# Reading a nanobody interface with flavodoxin

The target, a flavodoxin from the Terrabacteria group: MNAIIVHSLSKHKRSLTIAKAFEGDVFEIKPAKTPPKWYPFQLLLYGFLTVSNKEVAYQPLDIDFKKYDHIILISPVWAGRVNAFMRTFLKEHVFHDKNVTIIGSCDGGYKHYFESFKGLIDGCNTIVDKQIYVKGVKQ

The starting nanobody: QVQLVESGGGLVQAGGSLRLSCAASGFTVSSYNMYWYRQAPGKEREWVAAIYRSDGSTEYADSVKGRFTISRDNAKNTVYLQMNSLKPEDTAVYYCYVVVNREYWGQGTQVTVSA

Numbering is sequential along each chain, not an antibody scheme. All structures and binding effects here are model predictions, not experimental findings.

The site spans target loop residues A32, K33, E55 through D64 and H93, plus helical T88, K91 and E92. The binder's CDR1 and CDR2 loops face target E55, A57 and E92, while CDR3 reaches from E92 to D62. Each trial edits the baseline, the best design so far. Edits always name binder residues.

## CDR3 and the target's D62 loop

How is S54K/E59Y/V99T/E103V expected to bind relative to the baseline? Likely far worse. The binder's S54 hydrogen-bonds to target E55, V99 rests on target E92 and H93, and E103 lies along target P60 and L61. The variant has no reliable pose, so the responsible edit is unclear.

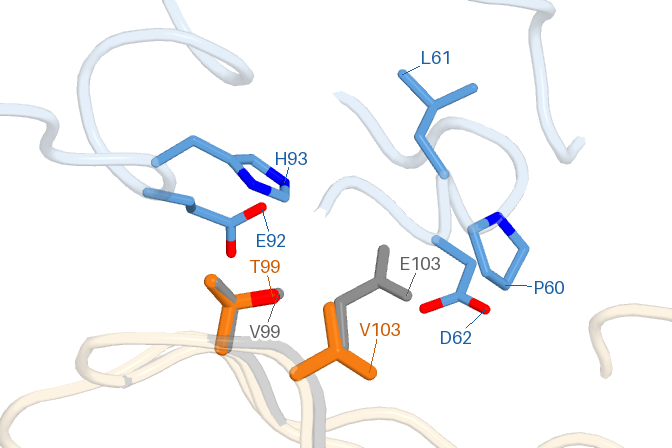
E103V and V99T overlaid on the baseline pose near target P60, L61, D62, E92 and H93, with old side chains gray, new ones orange and target residues blue. Each close-up shows one of several predicted models, with close polar atoms joined by dashes; the text follows the consensus of the predictions, so the two can differ.

Does E103H disrupt association with the target? No, association is predicted to improve. Binder E103 hydrogen-bonds to the backbone of target L61 but puts a negative charge beside target D62. Histidine gives up that bond and packs against D62, while binder R102 gains a salt bridge to D62 and contact with target D64. Relieving the repulsion probably lets CDR3 settle against this acidic patch. E103H enters the baseline.

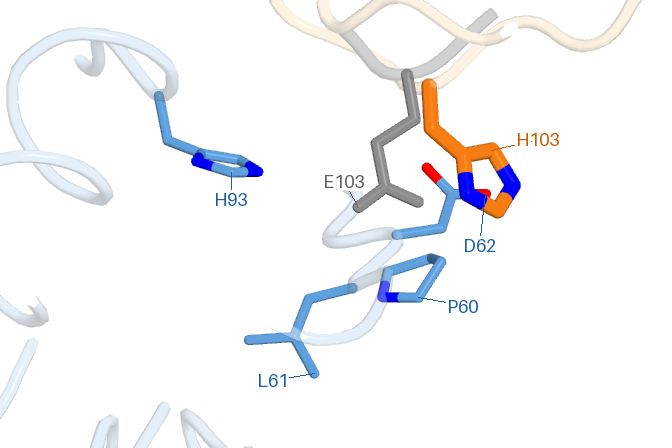
E103H beside target P60, L61, D62 and H93.

## CDR1, CDR2 and the target's glutamates

Is binding impaired by N33D/Y35H/Y52R/S54I? Yes, severely, the prediction says. Binder N33 and S54 hydrogen-bond to target E55, Y35 to target E92, and Y52 to the backbone of target A57. All four partners change, and no convincing pose remains. Losing this network plausibly outweighs any attraction between the new arginine and the glutamates.

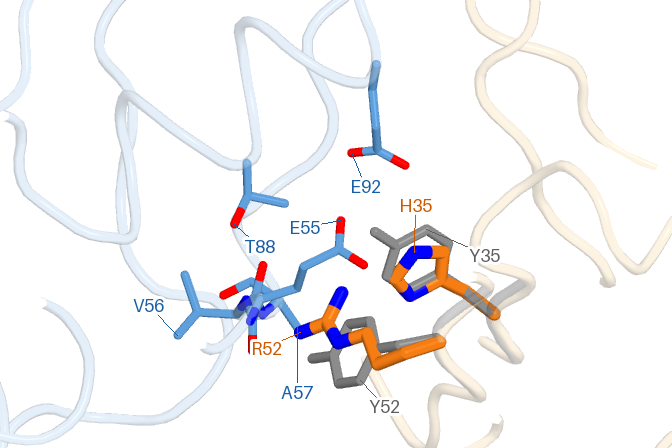
Y52R and Y35H overlaid on the baseline pose near target E55, V56, A57 and E92.

Does S54R/S57T do anything to binding? Yes, it is predicted to weaken it greatly. In CDR2, R54 trades serine's bond to target E55 for a positive charge near target K91, and T57 only grazes target K54. Binder R53 also loses a hydrogen bond to K91's backbone, and R102 its contact with target D64. Repulsion may contribute, though the two edits are not separated here.

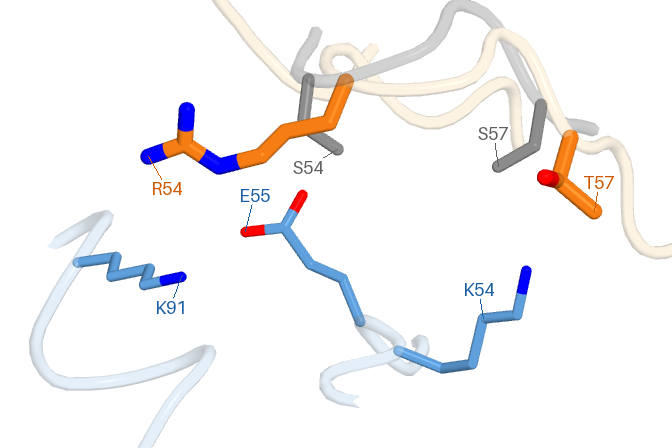
S54R and S57T near target K54, E55 and K91.

What is expected of N33H/Y52I/R102H/H103N against the baseline? Binding is likely much impaired. Isoleucine lacks the hydroxyl with which binder Y52 can reach the backbone of target A57, and histidine is a poor substitute for R102's charge beside target D62. Both ends of the interface change, and the pose becomes uncertain.

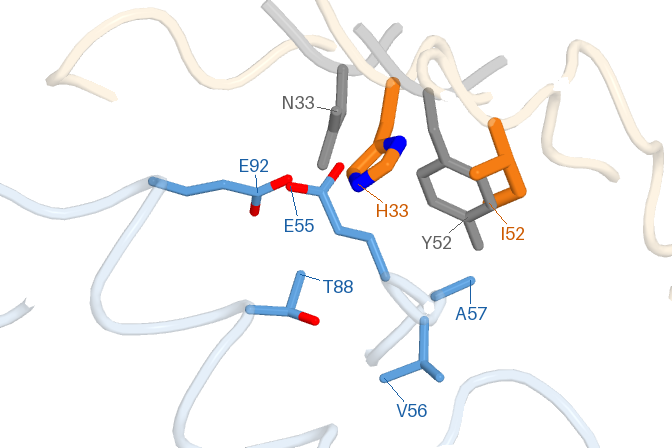
N33H and Y52I near target E55, V56, A57 and E92.

Does Y35W/Y52K/Y97S/R102L disrupt association? Yes, the predicted disruption is large, leaving no dependable pose. The binder loses the tyrosines that cover target A57, V56 and P60, along with its salt bridge to target D62. Tryptophan keeps an aromatic ring at 35, but its bulk and hydrogen-bond geometry differ.

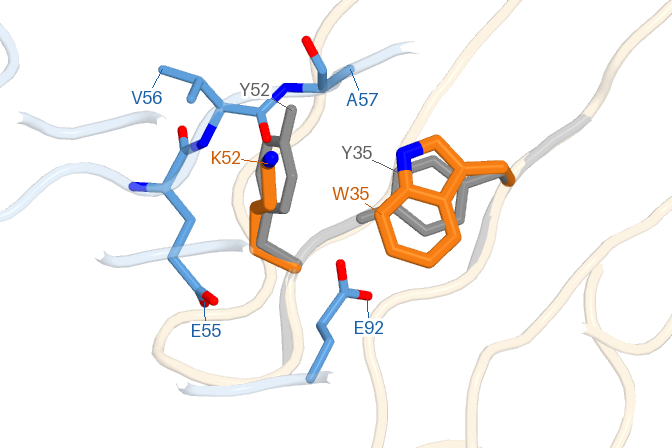
Y35W and Y52K overlaid on the baseline pose near target E55, V56, A57 and E92.

Is binding impaired by Y35R/Y52L/E59L/H103L? Yes, heavily in the model, which cannot place the variant with confidence. Binder E59 makes only glancing contacts, and H103 lies against target D62. The replaced tyrosines supply both packing and hydrogen bonds around target A57, making them the likelier, though unproven, cause.

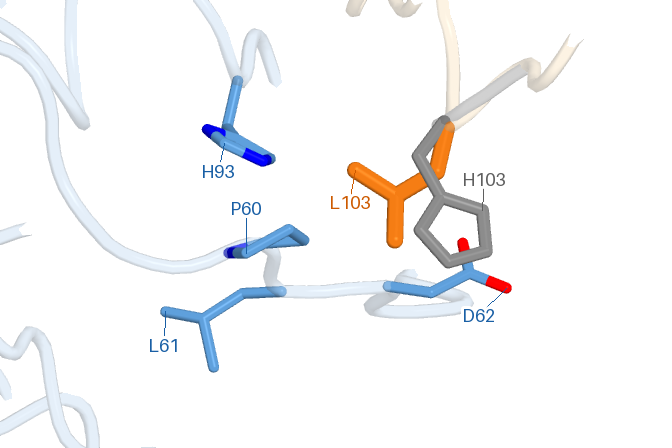
H103L overlaid on the baseline pose near target P60, L61, D62 and H93.

## CDR3 and the tyrosines beside it

Does R102N change binding at all? Yes, it is predicted to weaken it sharply. Binder R102 forms a salt bridge with target D62 and lies against D64, whereas the shorter, neutral asparagine merely brushes target I63. This single edit suggests that the acidic patch needs arginine's reach and charge.

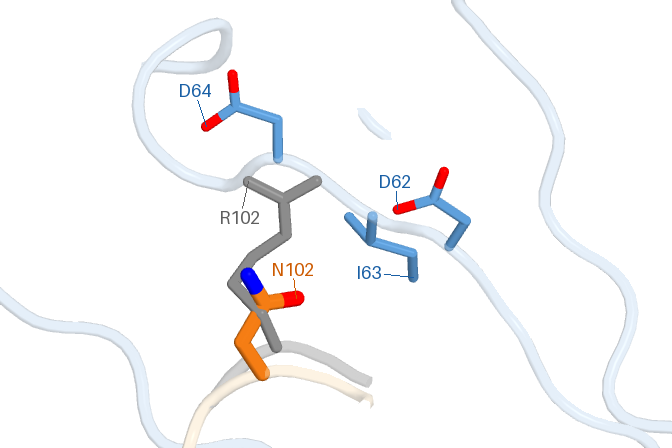
R102N near target D62, I63 and D64.

How should N33R/Y35L/Y97T/V99L compare with the baseline? It likely binds far less well, and its pose is unresolved. Binder 33 and 99, both next to target E92, grow larger, while 35 and 97 lose the rings that meet target A57 and P60. Crowding and lost packing could both contribute.

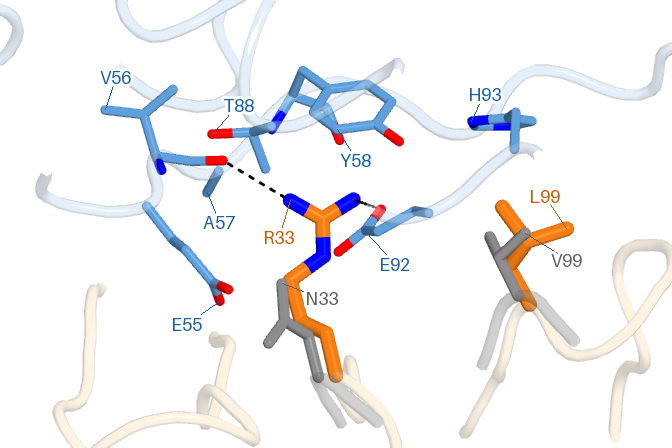
N33R and V99L near target E55, A57, E92 and H93.

Does T28S/H103I disrupt association? No, the model favors association more than before. Binder 28 in CDR1 has no steady target contact either way, and I103 packs against target D62 as histidine does. The contacts do not explain the gain, and neither edit is tested alone. Both join the baseline.

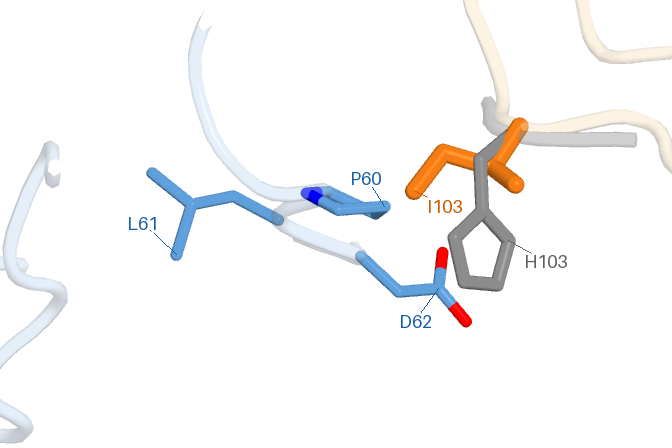
H103I beside target P60, L61 and D62.

Is binding impaired by Y35P/Y97F? Yes, the computed loss is large, with no trustworthy pose. Proline removes binder Y35's packing on target A57 and bond to target E92, and may distort the strand. Phenylalanine keeps a ring available for target P60, so it looks the milder edit, but the pair cannot settle that.

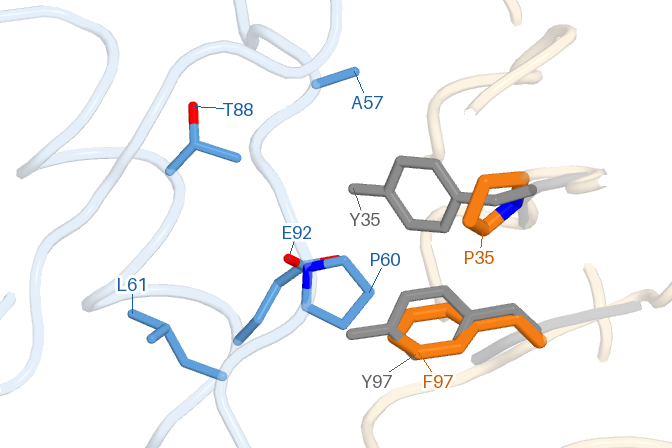
Y35P and Y97F overlaid on the baseline pose near target A57, P60 and E92.

## CDR2 near target K91

Does S54R by itself do anything to binding? Yes, it is predicted to weaken it. The binder again exchanges its hydrogen bond to target E55 for a like charge near target K91, which probably accounts for the loss in this setting.

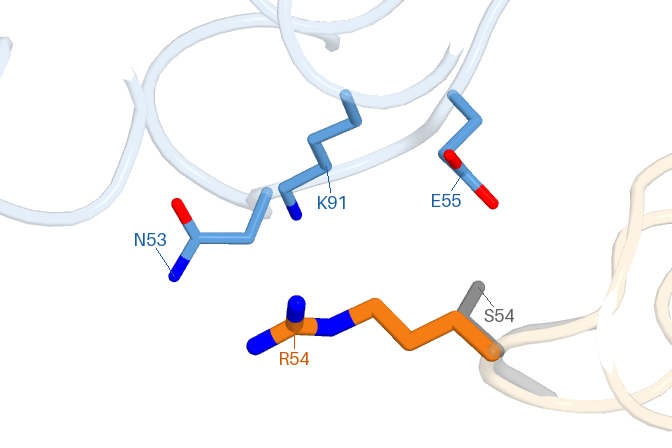
S54R near target N53, E55 and K91.

What is the expected outcome of S31D/Y32K/R53Y/S54R? Binding is likely improved over the baseline. Binder D31, K32 and Y53 make no steady target contact, and R54 still sits near target K91. Elsewhere, binder E59 gains a hydrogen bond to the backbone of target A57, and R102 a second salt bridge, to target D64.

Removing binder R53 may ease the crowding of positive charge enough to accommodate R54, but no trial isolates that effect. All four edits carry forward, including one that is unfavorable alone.

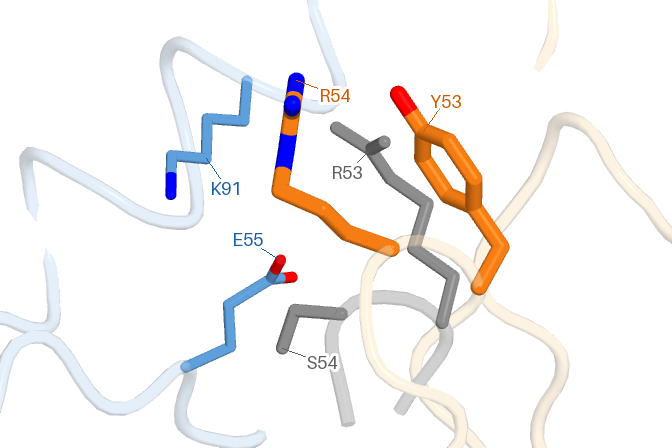
S54R and R53Y near target E55 and K91.

## CDR3 from target E92 to D64

Does V99M disrupt association? Yes, association is predicted to weaken. Methionine meets target E92 and H93 just as valine does, yet binder R102 loses its salt bridge to target D64. The longer side chain may nudge CDR3 out of position.

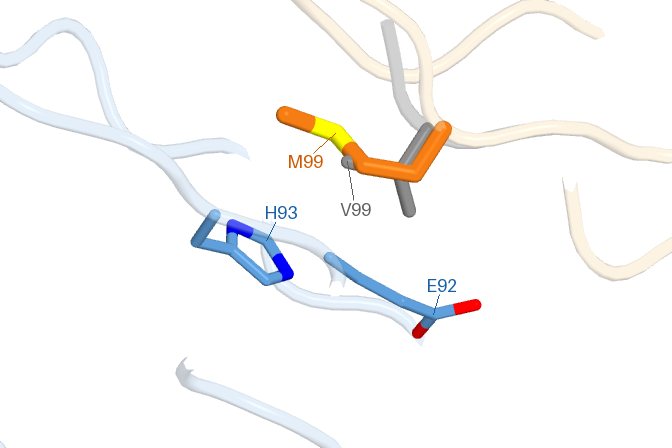
V99M against target E92 and H93.

Is binding impaired by N33D/I103V? Yes, markedly in the prediction, and no firm pose emerges. Binder N33 hydrogen-bonds to target E55 and E92, so aspartate would put an acid between two acids. Valine also shortens the side chain lying on target L61 and D62. The charge change seems the stronger suspect, but it is not isolated.

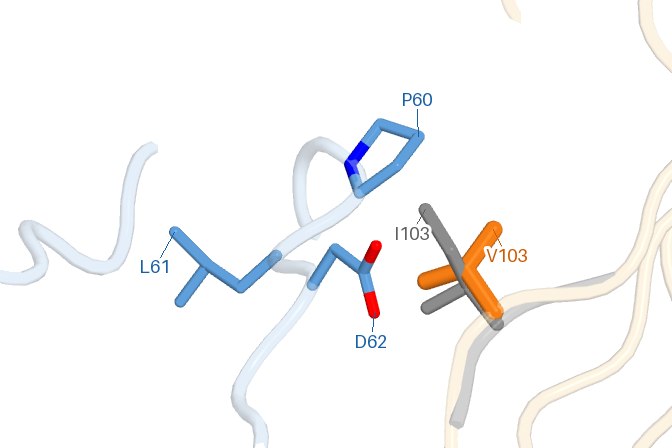
I103V overlaid on the baseline pose near target P60, L61 and D62.

Does Y52W/Y97F/R102F/I103F affect binding at all? Yes, it is predicted to weaken it drastically. Phenylalanine cannot replace binder R102's salt bridges to target D62 and D64, and larger rings at 52 and 103 may fit poorly. Without a credible pose, these explanations remain tentative.

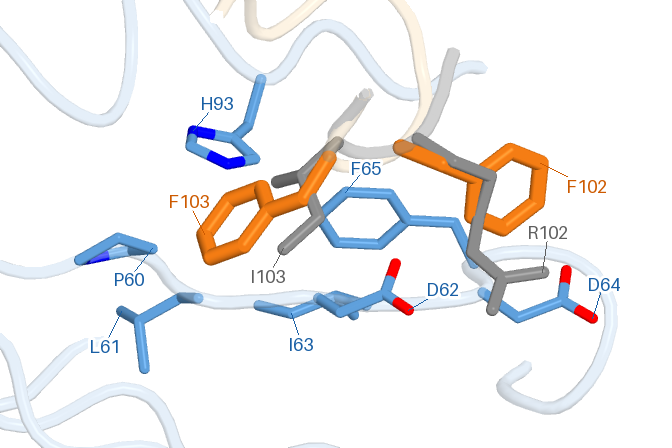
I103F and R102F overlaid on the baseline pose near target P60 through F65 and H93.

How is R102H/I103H expected to fare against the baseline? Likely far worse, with the pose in doubt. Histidine at binder 103 served in an earlier baseline, so suspicion falls on 102, where a shorter, mostly neutral side chain is unlikely to bridge target D62 and D64.

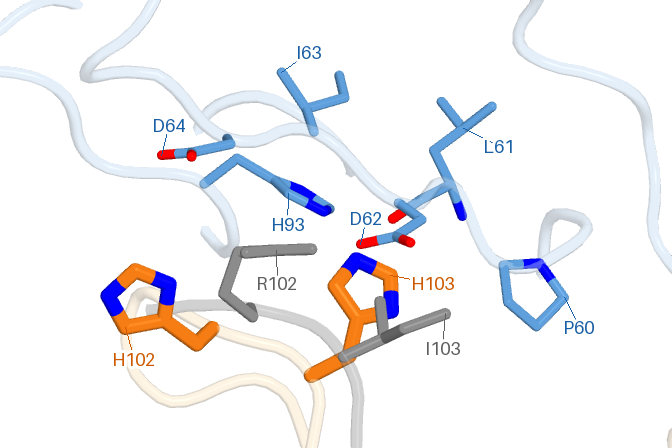
I103H and R102H near target P60 through D64 and H93.

## The whole interface

The best design carries T28S/S31D/Y32K/R53Y/S54R/E103I. It has a confidently modelled interface and is predicted to bind far better than the start.

Its sequence: QVQLVESGGGLVQAGGSLRLSCAASGFSVSDKNMYWYRQAPGKEREWVAAIYYRDGSTEYADSVKGRFTISRDNAKNTVYLQMNSLKPEDTAVYYCYVVVNRIYWGQGTQVTVSA

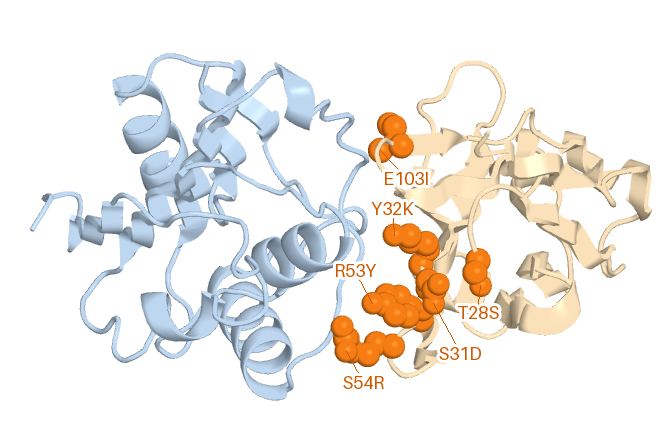
The final complex, with the target pale blue, the binder pale orange and side chains that differ from the start as orange spheres.

The predictions favor a long, positive side chain at binder 102 for target D62 and D64, beside an uncharged residue at 103, such as isoleucine against L61 and D62. Compact valine at 99 suits target E92 and H93.

They also favor keeping neutral hydrogen-bond donors at binder N33 and Y35 for the target's glutamates, and Y52 and E59 by the backbone of target A57, although these positions change only alongside others. Binder Y37, Y97 and W105 surround target P60, W47 covers target A32, K33 and A57, and the binder's own D62 pairs with target K33. Of these, only Y97 is ever edited.

The predictions argue against acids facing the target's acids, a longer side chain at binder 99, and replacing several contacting tyrosines at once. They also discourage arginine at binder 54, near target K91, unless its neighbors change with it.